# Antibody mutations against the signal recognition particle of an unclassified Rhizobium

Target sequence: MKSIIWAMALAAFFPCSSYAEDSMIVTTQLGALLAAEDACSMSYDKDAIQRYIEKKVAADDLNFASMLPLMVKGQQVQIEQMSDSSKSAFCIQQRRAAKKLGFVQ

Starting antibody Fv, numbered sequentially along each chain: VH: EVQLVQSGAEVKKPGSSVKVSCKASGYTFTEYDIHWVRQAPGQGLEWIGYIDPENGETKYAQKFQGRVTLTSDKSTSTAYMELSSLRSEDTAVYYCARFEHLINGIDVWGQGTTVTVSS VL: DIQMTQSPSSLSASVGDRVTITCRASEHVFDFLSWYQQKPGKVPKLLIYNANNLYEGVPSRFSGSGSGTDFTLTISSLQPEDVATYYCQHITEDFITFGQGTRLEIK

Backbone model:
């Protein structure tokens, strides 16, 4: 067996993994922030959300659009199960994040 | 590529002031808060405050209230920290840092600026 | 102001050991807690965000757990390159507090 083959396989995968993991971070964390809209009594600007996604999601990401709605729904279920104190801490910070990202005024 | 590049080391006398710059590149400067953190020799990280470059809003840790001023310049994508009435206890490395609200954490650190306060 | 208390302040462990570092917040912070690694002479680097999410490029032997007030950073199998000081950090209403740090050394 040639050691060259396994070395080439390692080199070929690192760049692709980096892009995929960046998109997954945006999918999961934006999903949580979007799920906070109703639960934390916010009203998001949909155009601002779209502009944010266009900046953060690589044009060649094939799975983002199908994954984001699923993450939002999953996060909504988790928020509904929070205690009042957990929800209060969650909403305080998510409201600040939404404001900074331009989703609310 | 996102970078924060800070001004060079400073040697100061007690009672004077220091102003450290932090130039941002590779991203839209006004979309992220800039936080300032210091670390005295052999000590832990100590948060100083932040500035929102979009509107100039600042908040300071209580320990620094009245001695620190954070400013920014949108046209040069540069943040500044000025610390006045310096004492020897202010000897530290001062970092600027970009805060990412999506993950509630600091994702980019400047290289640090050493400020030495000695008689 | 919320205070963050790390335990232990320092520890020594052998290569291959499971290492646990804890962080306790004086008030409920939900899961808005990050962990940073600072190797000697280097700037800090993000390891874990929002309590249990591994940041890009961080080895999988690192993990985080906890919510509310009690948080744990775990290294499943300590490596020589893990010698560093580890800091927890929270944010609430844009106020940041760091734990005092935990210095990790190899026996």
């Amino acid at each position: 067996m040639k050691s060259i083959i396994w070395a080439m396989a390692l080199a070929a995968f690192f760049p692709c993994s980096s892009y995929a993991e960046d998109s997954m971070i945006v999918t999961t964390q934006l999903g949580a922030l979007l799920a906070a809209e109703d639960a934390c009594s916010m009203s998001y600007d949909k155009d601002a959300i779209q502009r944010y996604i266009e900046k953060k999601v690589a044009a060649d990401d094939l799975n983002f659009a199908s994954m984001l709605p699923l993450m939002v729904k999953g996060q909504q279920v988790q928020i509904e199960q929070m205690s009042d104190s957990s929800k209060s801490a969650f909403c305080i910070q998510q409201r600040r994040a939404a404001k900074k990202l331009g989703f609310v005024q | 590529e996102v970078q924060l590049v800070q001004s060079g080391a400073e040697v100061k006398k007690p009672g004077s002031s220091v102003k450290v710059s932090c130039k941002a590149s590779g991203y839209t400067f006004t979309e992220y808060d800039i936080h300032w953190v210091r670390q005295a020799p052999g000590q832990g990280l100590e948060w100083i405050g932040y500035i929102d470059p979009e509107n100039g809003e600042t908040k300071y840790a209580q320990k620094f209230q009245g001695r620190v001023t954070l400013t920014s310049d949108k046209s040069t994508s540069t943040a500044y920290m000025e610390l006045s009435s310096l004492r020897s206890e202010d000897t530290a490395v001062y970092y600027c840092a970009r805060f990412e609200h999506l993950i509630n954490g600091i994702d980019v650190w400047g290289q640090g600026t050493t400020v030495t306060v000695s008689s | 102001d919320i205070q963050m208390t790390q335990s232990p302040s320092s520890l020594s462990a052998s290569v291959g050991d499971r290492v646990t570092i804890t962080c306790r917040a004086s008030e409920h912070v939900f899961d808005f807690l990050s962990w940073y690694q600072q190797k000697p002479g280097k700037v800090p680097k993000l390891l874990i965000y929002n309590a249990n999410n591994l940041y890009e490029g961080v080895p999988s032997r690192f993990s985080g757990s906890g919510s509310g007030t009690d948080f744990t950073l775990t290294i499943s199998s300590l490596q020589p390159e893990d010698v560093a000081t580890y800091y927890c950090q929270h944010i609430t209403e844009d106020f940041i507090t760091f734990g005092q740090g935990t210095r990790l050394e190899i026996k």

Nothing here has been assayed: all structures and effects on binding are a model's predictions.

## Heavy Asp52→Leu

The heavy Asp52→Leu mutation severely compromises predicted affinity. In CDR-H2, Asp52 forms a salt bridge with target Lys100, whereas the leucine mutant cannot be placed reliably on the target. A greasy side chain is probably a poor neighbor for the lysine's positive charge. The starting design stays.

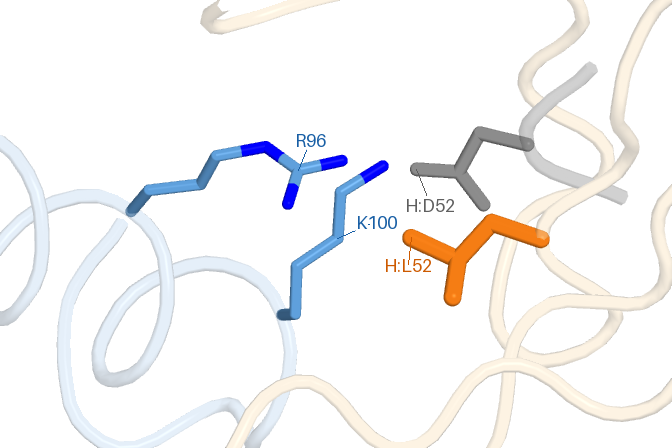
Heavy Asp52→Leu near target Arg96 and Lys100, with the old side chain gray, the new one orange and target residues blue. These views use one predicted model apiece and draw its polar contacts as dashes; a bond that most other predictions lack is treated as absent in the text.

## Heavy Thr30→Ser

Were the binder to take on heavy Thr30→Ser, the expected result would be essentially unchanged binding. This CDR-H1 threonine makes a backbone hydrogen bond to target Lys100, which serine only grazes. Neither that bond nor threonine's extra methyl seems decisive, and the mutation is not kept.

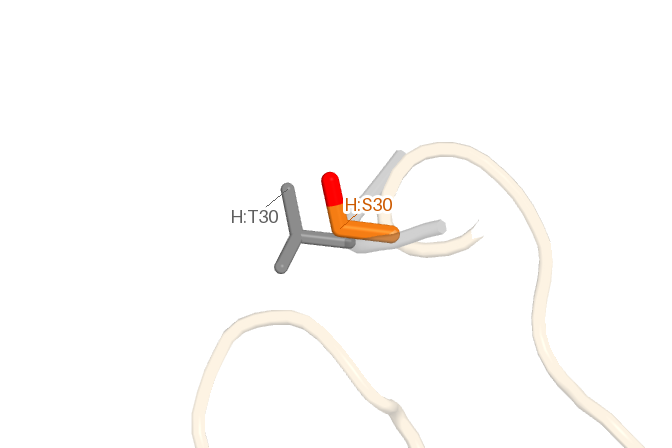
Heavy Thr30→Ser, with no target residue near enough to be drawn.

## Heavy Leu102→Val / light Phe32→Met

With heavy Leu102→Val / light Phe32→Met, the modelled complex weakens sharply. Leu102 in CDR-H3 rests against target Gln29 and Leu30, while Phe32 in CDR-L1 lies against target Phe90, Gln93 and Gln94. No dependable binding mode emerges for the mutant. Valine has less reach and methionine lacks a flat ring, so either could loosen the packing.

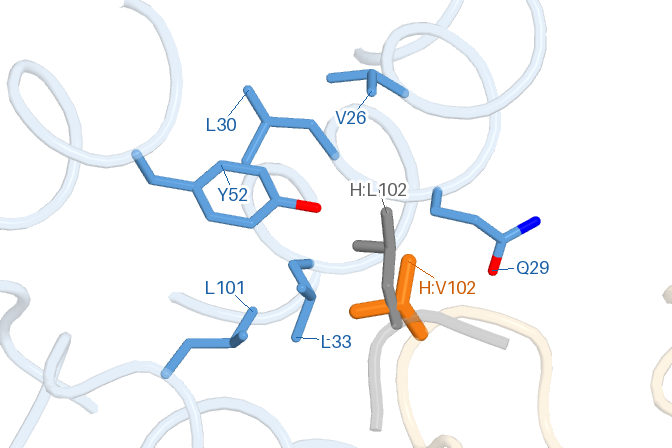
Heavy Leu102→Val among target Val26, Gln29, Leu30, Leu33, Tyr52 and Leu101.

## Light Asn50→Thr

For light Asn50→Thr, the prediction is no real effect on binding. The CDR-L2 asparagine hydrogen-bonds to target Gln29, but the shorter threonine hardly reaches it. Light Tyr49 picks up target Ile25, while light His28 loses target Ser86. The hydrogen bond appears dispensable, though with nothing gained overall, Asn50 stays.

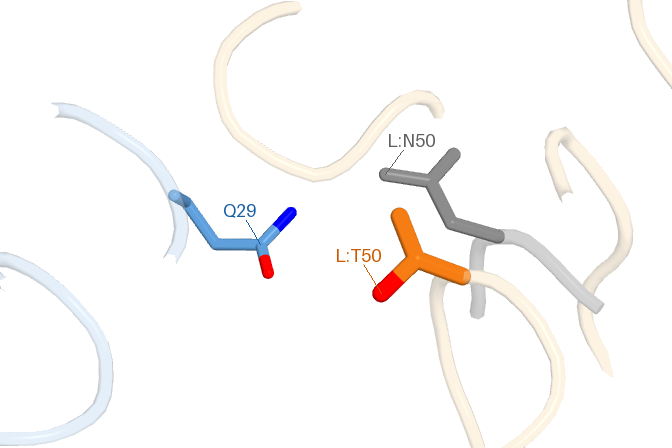
Light Asn50→Thr beside target Gln29.

## Heavy Leu102→Trp

Compared with the best design so far, the heavy Leu102→Trp mutant is predicted to bind far worse. Leucine fits against target Gln29 and Leu30, but with tryptophan the model finds no convincing complex. The indole is plausibly too bulky, which suggests that shape matters here as well as hydrophobicity.

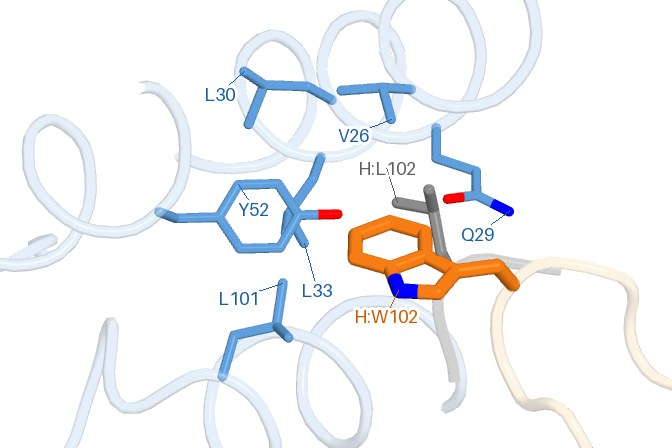
Heavy Leu102→Trp among target Val26, Gln29, Leu30, Leu33, Tyr52 and Leu101.

## Heavy Tyr32→Phe / heavy Asp33→Ala

Per the model, heavy Tyr32→Phe / heavy Asp33→Ala probably impairs recognition a great deal. In CDR-H1, Tyr32 hydrogen-bonds to target Lys56, and Asp33 lies against target Lys100 and forms a salt bridge with it. The mutant lacks both the hydroxyl and the carboxylate, and its placement is uncertain. Leaving two lysines short of polar partners is a likely cause, but the mutations' shares cannot be separated.

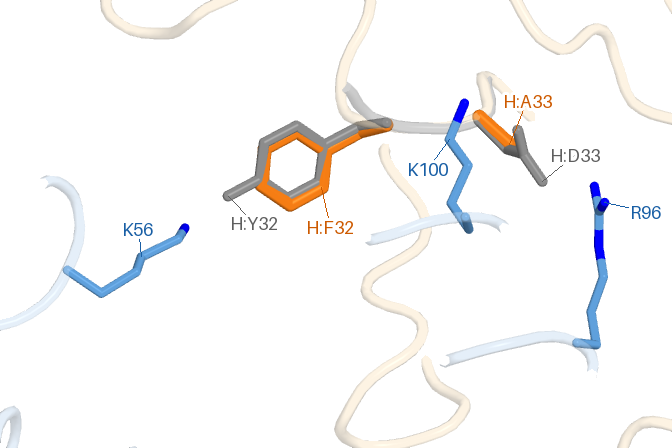
Heavy Tyr32→Phe / heavy Asp33→Ala laid onto the earlier design's pose, with target Lys56, Arg96 and Lys100.

## Heavy Tyr32→Asn / light Glu93→Trp

The heavy Tyr32→Asn / light Glu93→Trp pair cuts predicted affinity drastically, leaving no trustworthy pose. Asparagine is polar but may be too short to replace tyrosine's hydrogen bond to target Lys56. In CDR-L3, Glu93 touches target Ile92 and makes a backbone hydrogen bond to target Gln93, an arrangement tryptophan could crowd. Either change might be responsible.

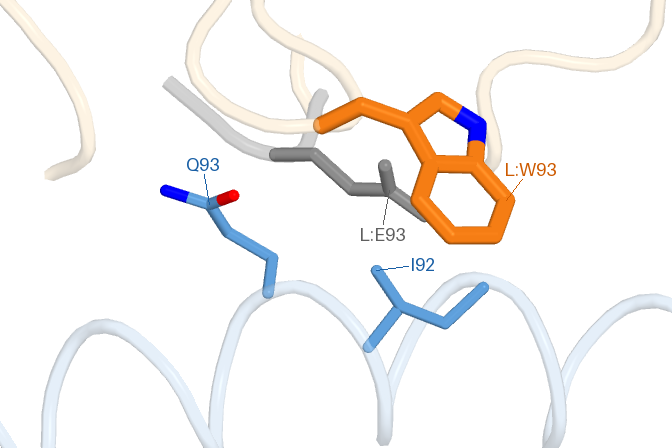
Light Glu93→Trp laid onto the earlier design's pose, beside target Ile92 and Gln93.

## Heavy Glu57→Asp / heavy Asn104→Gln

Were the binder to adopt heavy Glu57→Asp / heavy Asn104→Gln, computed binding would stay about level. Shortening Glu57 in CDR-H2 breaks its salt bridge with target Arg96, although heavy Asp52 takes up that arginine. In CDR-H3, the longer Gln104 retains asparagine's packing and hydrogen bond with target Gln93 and adds a bond to target Gln94. Gains and losses may cancel, and the starting design remains the best so far.

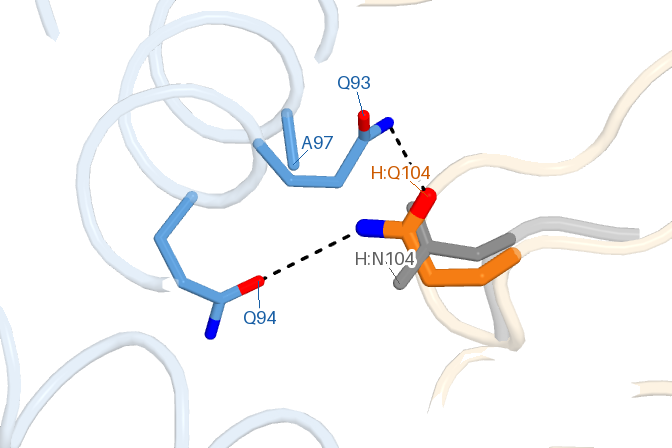
Heavy Asn104→Gln near target Gln93, Gln94 and Ala97.

## Light Asp31→Asn / light Phe95→His

Owing to light Asp31→Asn / light Phe95→His, the modelled complex strengthens greatly. Neither position, in CDR-L1 and CDR-L3 respectively, makes lasting contact with the target before or after.

The differences show up in the heavy chain. Its His101 gains a hydrogen bond to target Arg96 and packing with target Leu101, and its Leu102 reaches target Tyr52. Meanwhile, heavy Thr30, Asp33 and Asp52 each give up an interaction with target Lys100. Removing a charge and swapping a ring may let the loops settle differently, but the contacts do not establish why this helps or which mutation matters. Both are carried forward.

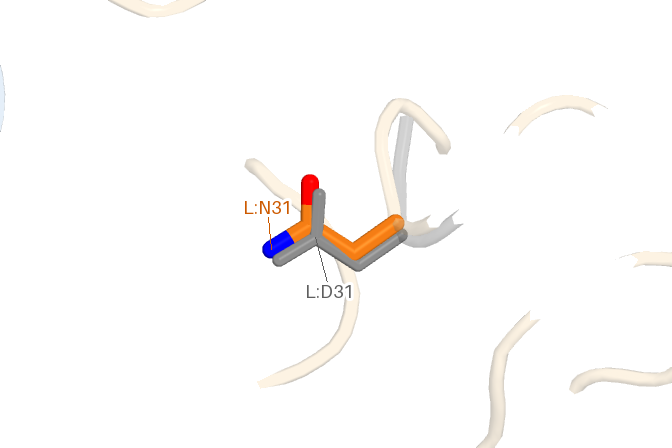
Light Asp31→Asn, with no target residue within drawing range.

## Heavy Asn55→Asp / heavy Glu100→Asp

The predicted effect of heavy Asn55→Asp / heavy Glu100→Asp is strongly unfavorable. Position 55 in CDR-H2, previously without a stable contact, gains a salt bridge to target Lys99, while position 100 in CDR-H3 loses its bridge to target Lys56.

The binder also shifts, so that heavy Glu31 no longer packs against target Lys55, and the hydrogen bonds from heavy Tyr32 to target Lys56 and heavy His101 to target Arg96 disappear. This wider rearrangement may matter more than any single ion pair. Neither mutation is kept.

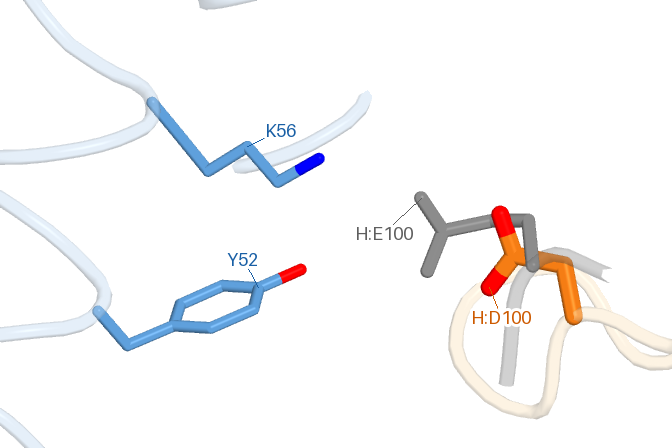
Heavy Glu100→Asp near target Tyr52 and Lys56.

## Heavy Glu100→His

Set against the best design so far, the heavy Glu100→His mutant is predicted to bind better. Histidine gives up the salt bridge to target Lys56 and only brushes target Ile25. Elsewhere, heavy Thr30 and Asp52 regain their bonds to target Lys100, and heavy Asp33 bridges to target Arg96, though heavy Asn104 loses a hydrogen bond to that arginine.

The benefit looks indirect: a largely neutral residue may seat the loops better here than either acid. It also suggests that the broken Lys56 bridge alone does not explain the Asp100 double mutant. His100 is carried forward.

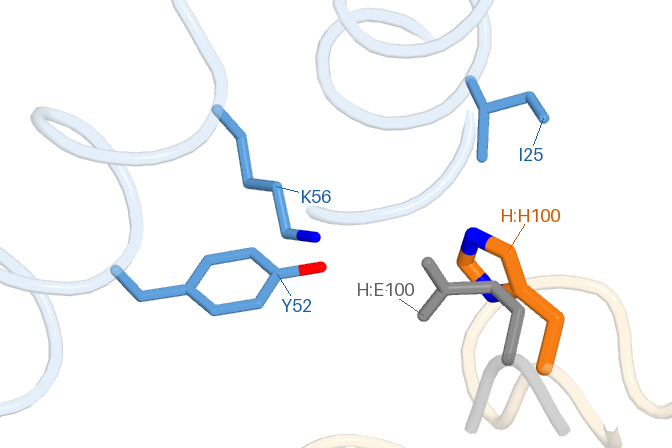
Heavy Glu100→His near target Ile25, Tyr52 and Lys56.

## Heavy Leu102→Val

Per the model, heavy Leu102→Val on its own probably damages recognition severely. Leucine by now nestles among target Ile25, Val26, Gln29, Leu30, Leu33, Tyr52 and Leu101, and the valine mutant has no credible docked structure. Short, beta-branched valine likely underfills this mostly hydrophobic pocket, just as tryptophan likely overfills it. Valine could therefore account for the earlier double mutant's result, leaving the effect of light Met32 unknown.

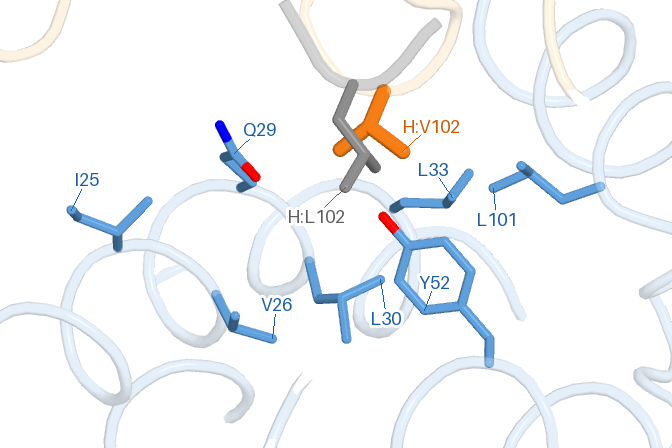
Heavy Leu102→Val among target Ile25, Val26, Gln29, Leu30, Leu33, Tyr52 and Leu101.

## Light Tyr49→Arg

The light Tyr49→Arg mutation lowers predicted affinity steeply. This framework tyrosine leans on target Gln29. Arginine hydrogen-bonds to it instead, but the binder moves: heavy Leu102 loses target Ile25 and Val26, and heavy Asp33 loses its bridge to target Arg96. Light Phe30 and Phe32 find new packing, apparently too little to compensate. The tyrosine ring may help hold the binder in position, and it stays.

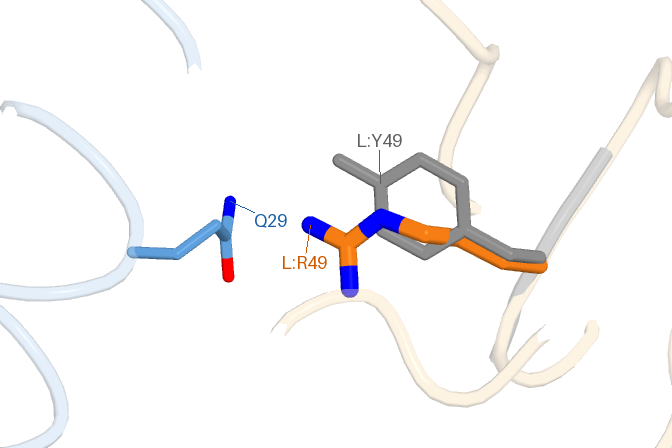
Light Tyr49→Arg beside target Gln29, with the old binder laid onto the new pose.

## Light His28→Leu / light Phe30→Leu

With light His28→Leu / light Phe30→Leu, binding would be expected to change little. In CDR-L1, Leu28 keeps only a glancing contact with target Ser86, where histidine packed. Leu30 retains phenylalanine's contact with target Phe90 and trades target Met82 for Ser86 and Ala89. This patch seems to accept aliphatic as well as aromatic packing, but the pair is not adopted.

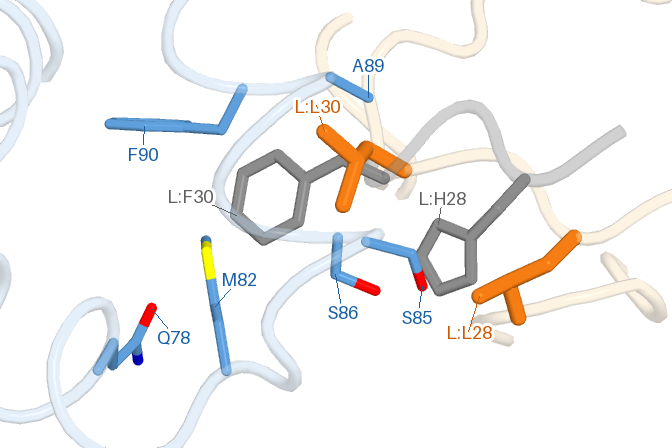
Light His28→Leu / light Phe30→Leu with target Gln78, Met82, Ser85, Ser86, Ala89 and Phe90.

## Heavy Phe99→Leu

After heavy Phe99→Leu, the modelled complex holds about as well as before. Neither side chain at this CDR-H3 position engages the target consistently. The light chain adds contacts with target Ser85 and Gln93, while heavy His101 loses its packing with target Arg96. These adjustments seem to balance, and Phe99 stays.

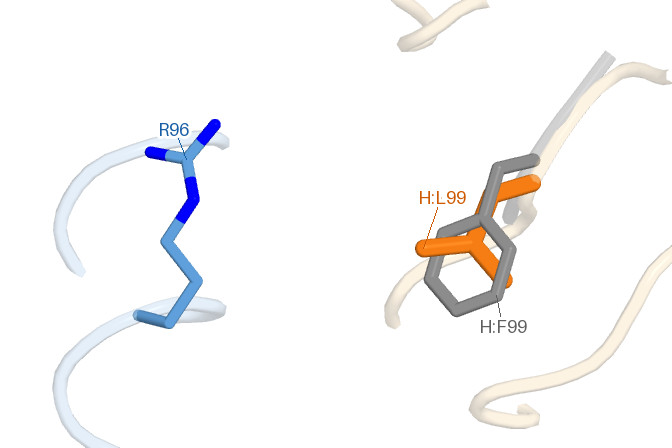
Heavy Phe99→Leu near target Arg96.

## The resulting design

The best design overall carries light Asp31→Asn / light Phe95→His / heavy Glu100→His. It is predicted to bind far better than the start, with a confidently modelled interface.

Final sequence: VH: EVQLVQSGAEVKKPGSSVKVSCKASGYTFTEYDIHWVRQAPGQGLEWIGYIDPENGETKYAQKFQGRVTLTSDKSTSTAYMELSSLRSEDTAVYYCARFHHLINGIDVWGQGTTVTVSS VL: DIQMTQSPSSLSASVGDRVTITCRASEHVFNFLSWYQQKPGKVPKLLIYNANNLYEGVPSRFSGSGSGTDFTLTISSLQPEDVATYYCQHITEDHITFGQGTRLEIK

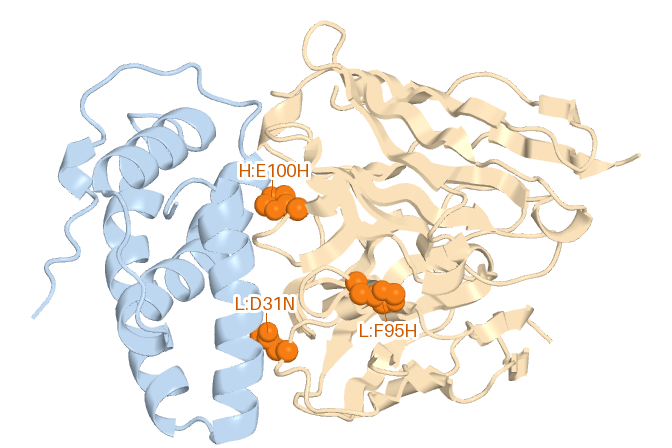
The whole final complex, with the target pale blue, the binder pale orange and side chains that differ from the start as orange spheres.

## What this target wants from a binder

Most clearly, the predictions favor leucine at heavy 102, in the pocket formed by helical target residues including Ile25, Val26, Leu30, Leu33 and Tyr52. They also favor acidic and polar partners for the basic surface: heavy Asp33 and Asp52 at target Lys100, heavy Asp33 and light Asp94 at target Arg96, and heavy Glu31 and Tyr32 at target Lys55 and Lys56. Of these, only Asp52 was changed alone, and Glu31 and Asp94 were never varied.

On the light chain, the favored arrangement has Tyr49 against target Gln29 and hydrophobic side chains at 30 and 32 against target Phe90. Heavy 30, 57, 99 and 104 and light 28, 30 and 50 tolerate the replacements tried.

The predictions argue against valine or tryptophan at heavy 102, leucine at heavy 52, arginine at light 49, and stripping the polar groups from heavy 32 and 33 together. Extra acid is no sure gain, despite the target's lysines: the modelled improvements come with histidine at heavy 100 and the light Asn31/His95 pair, both of which remove a carboxylate and appear to act indirectly.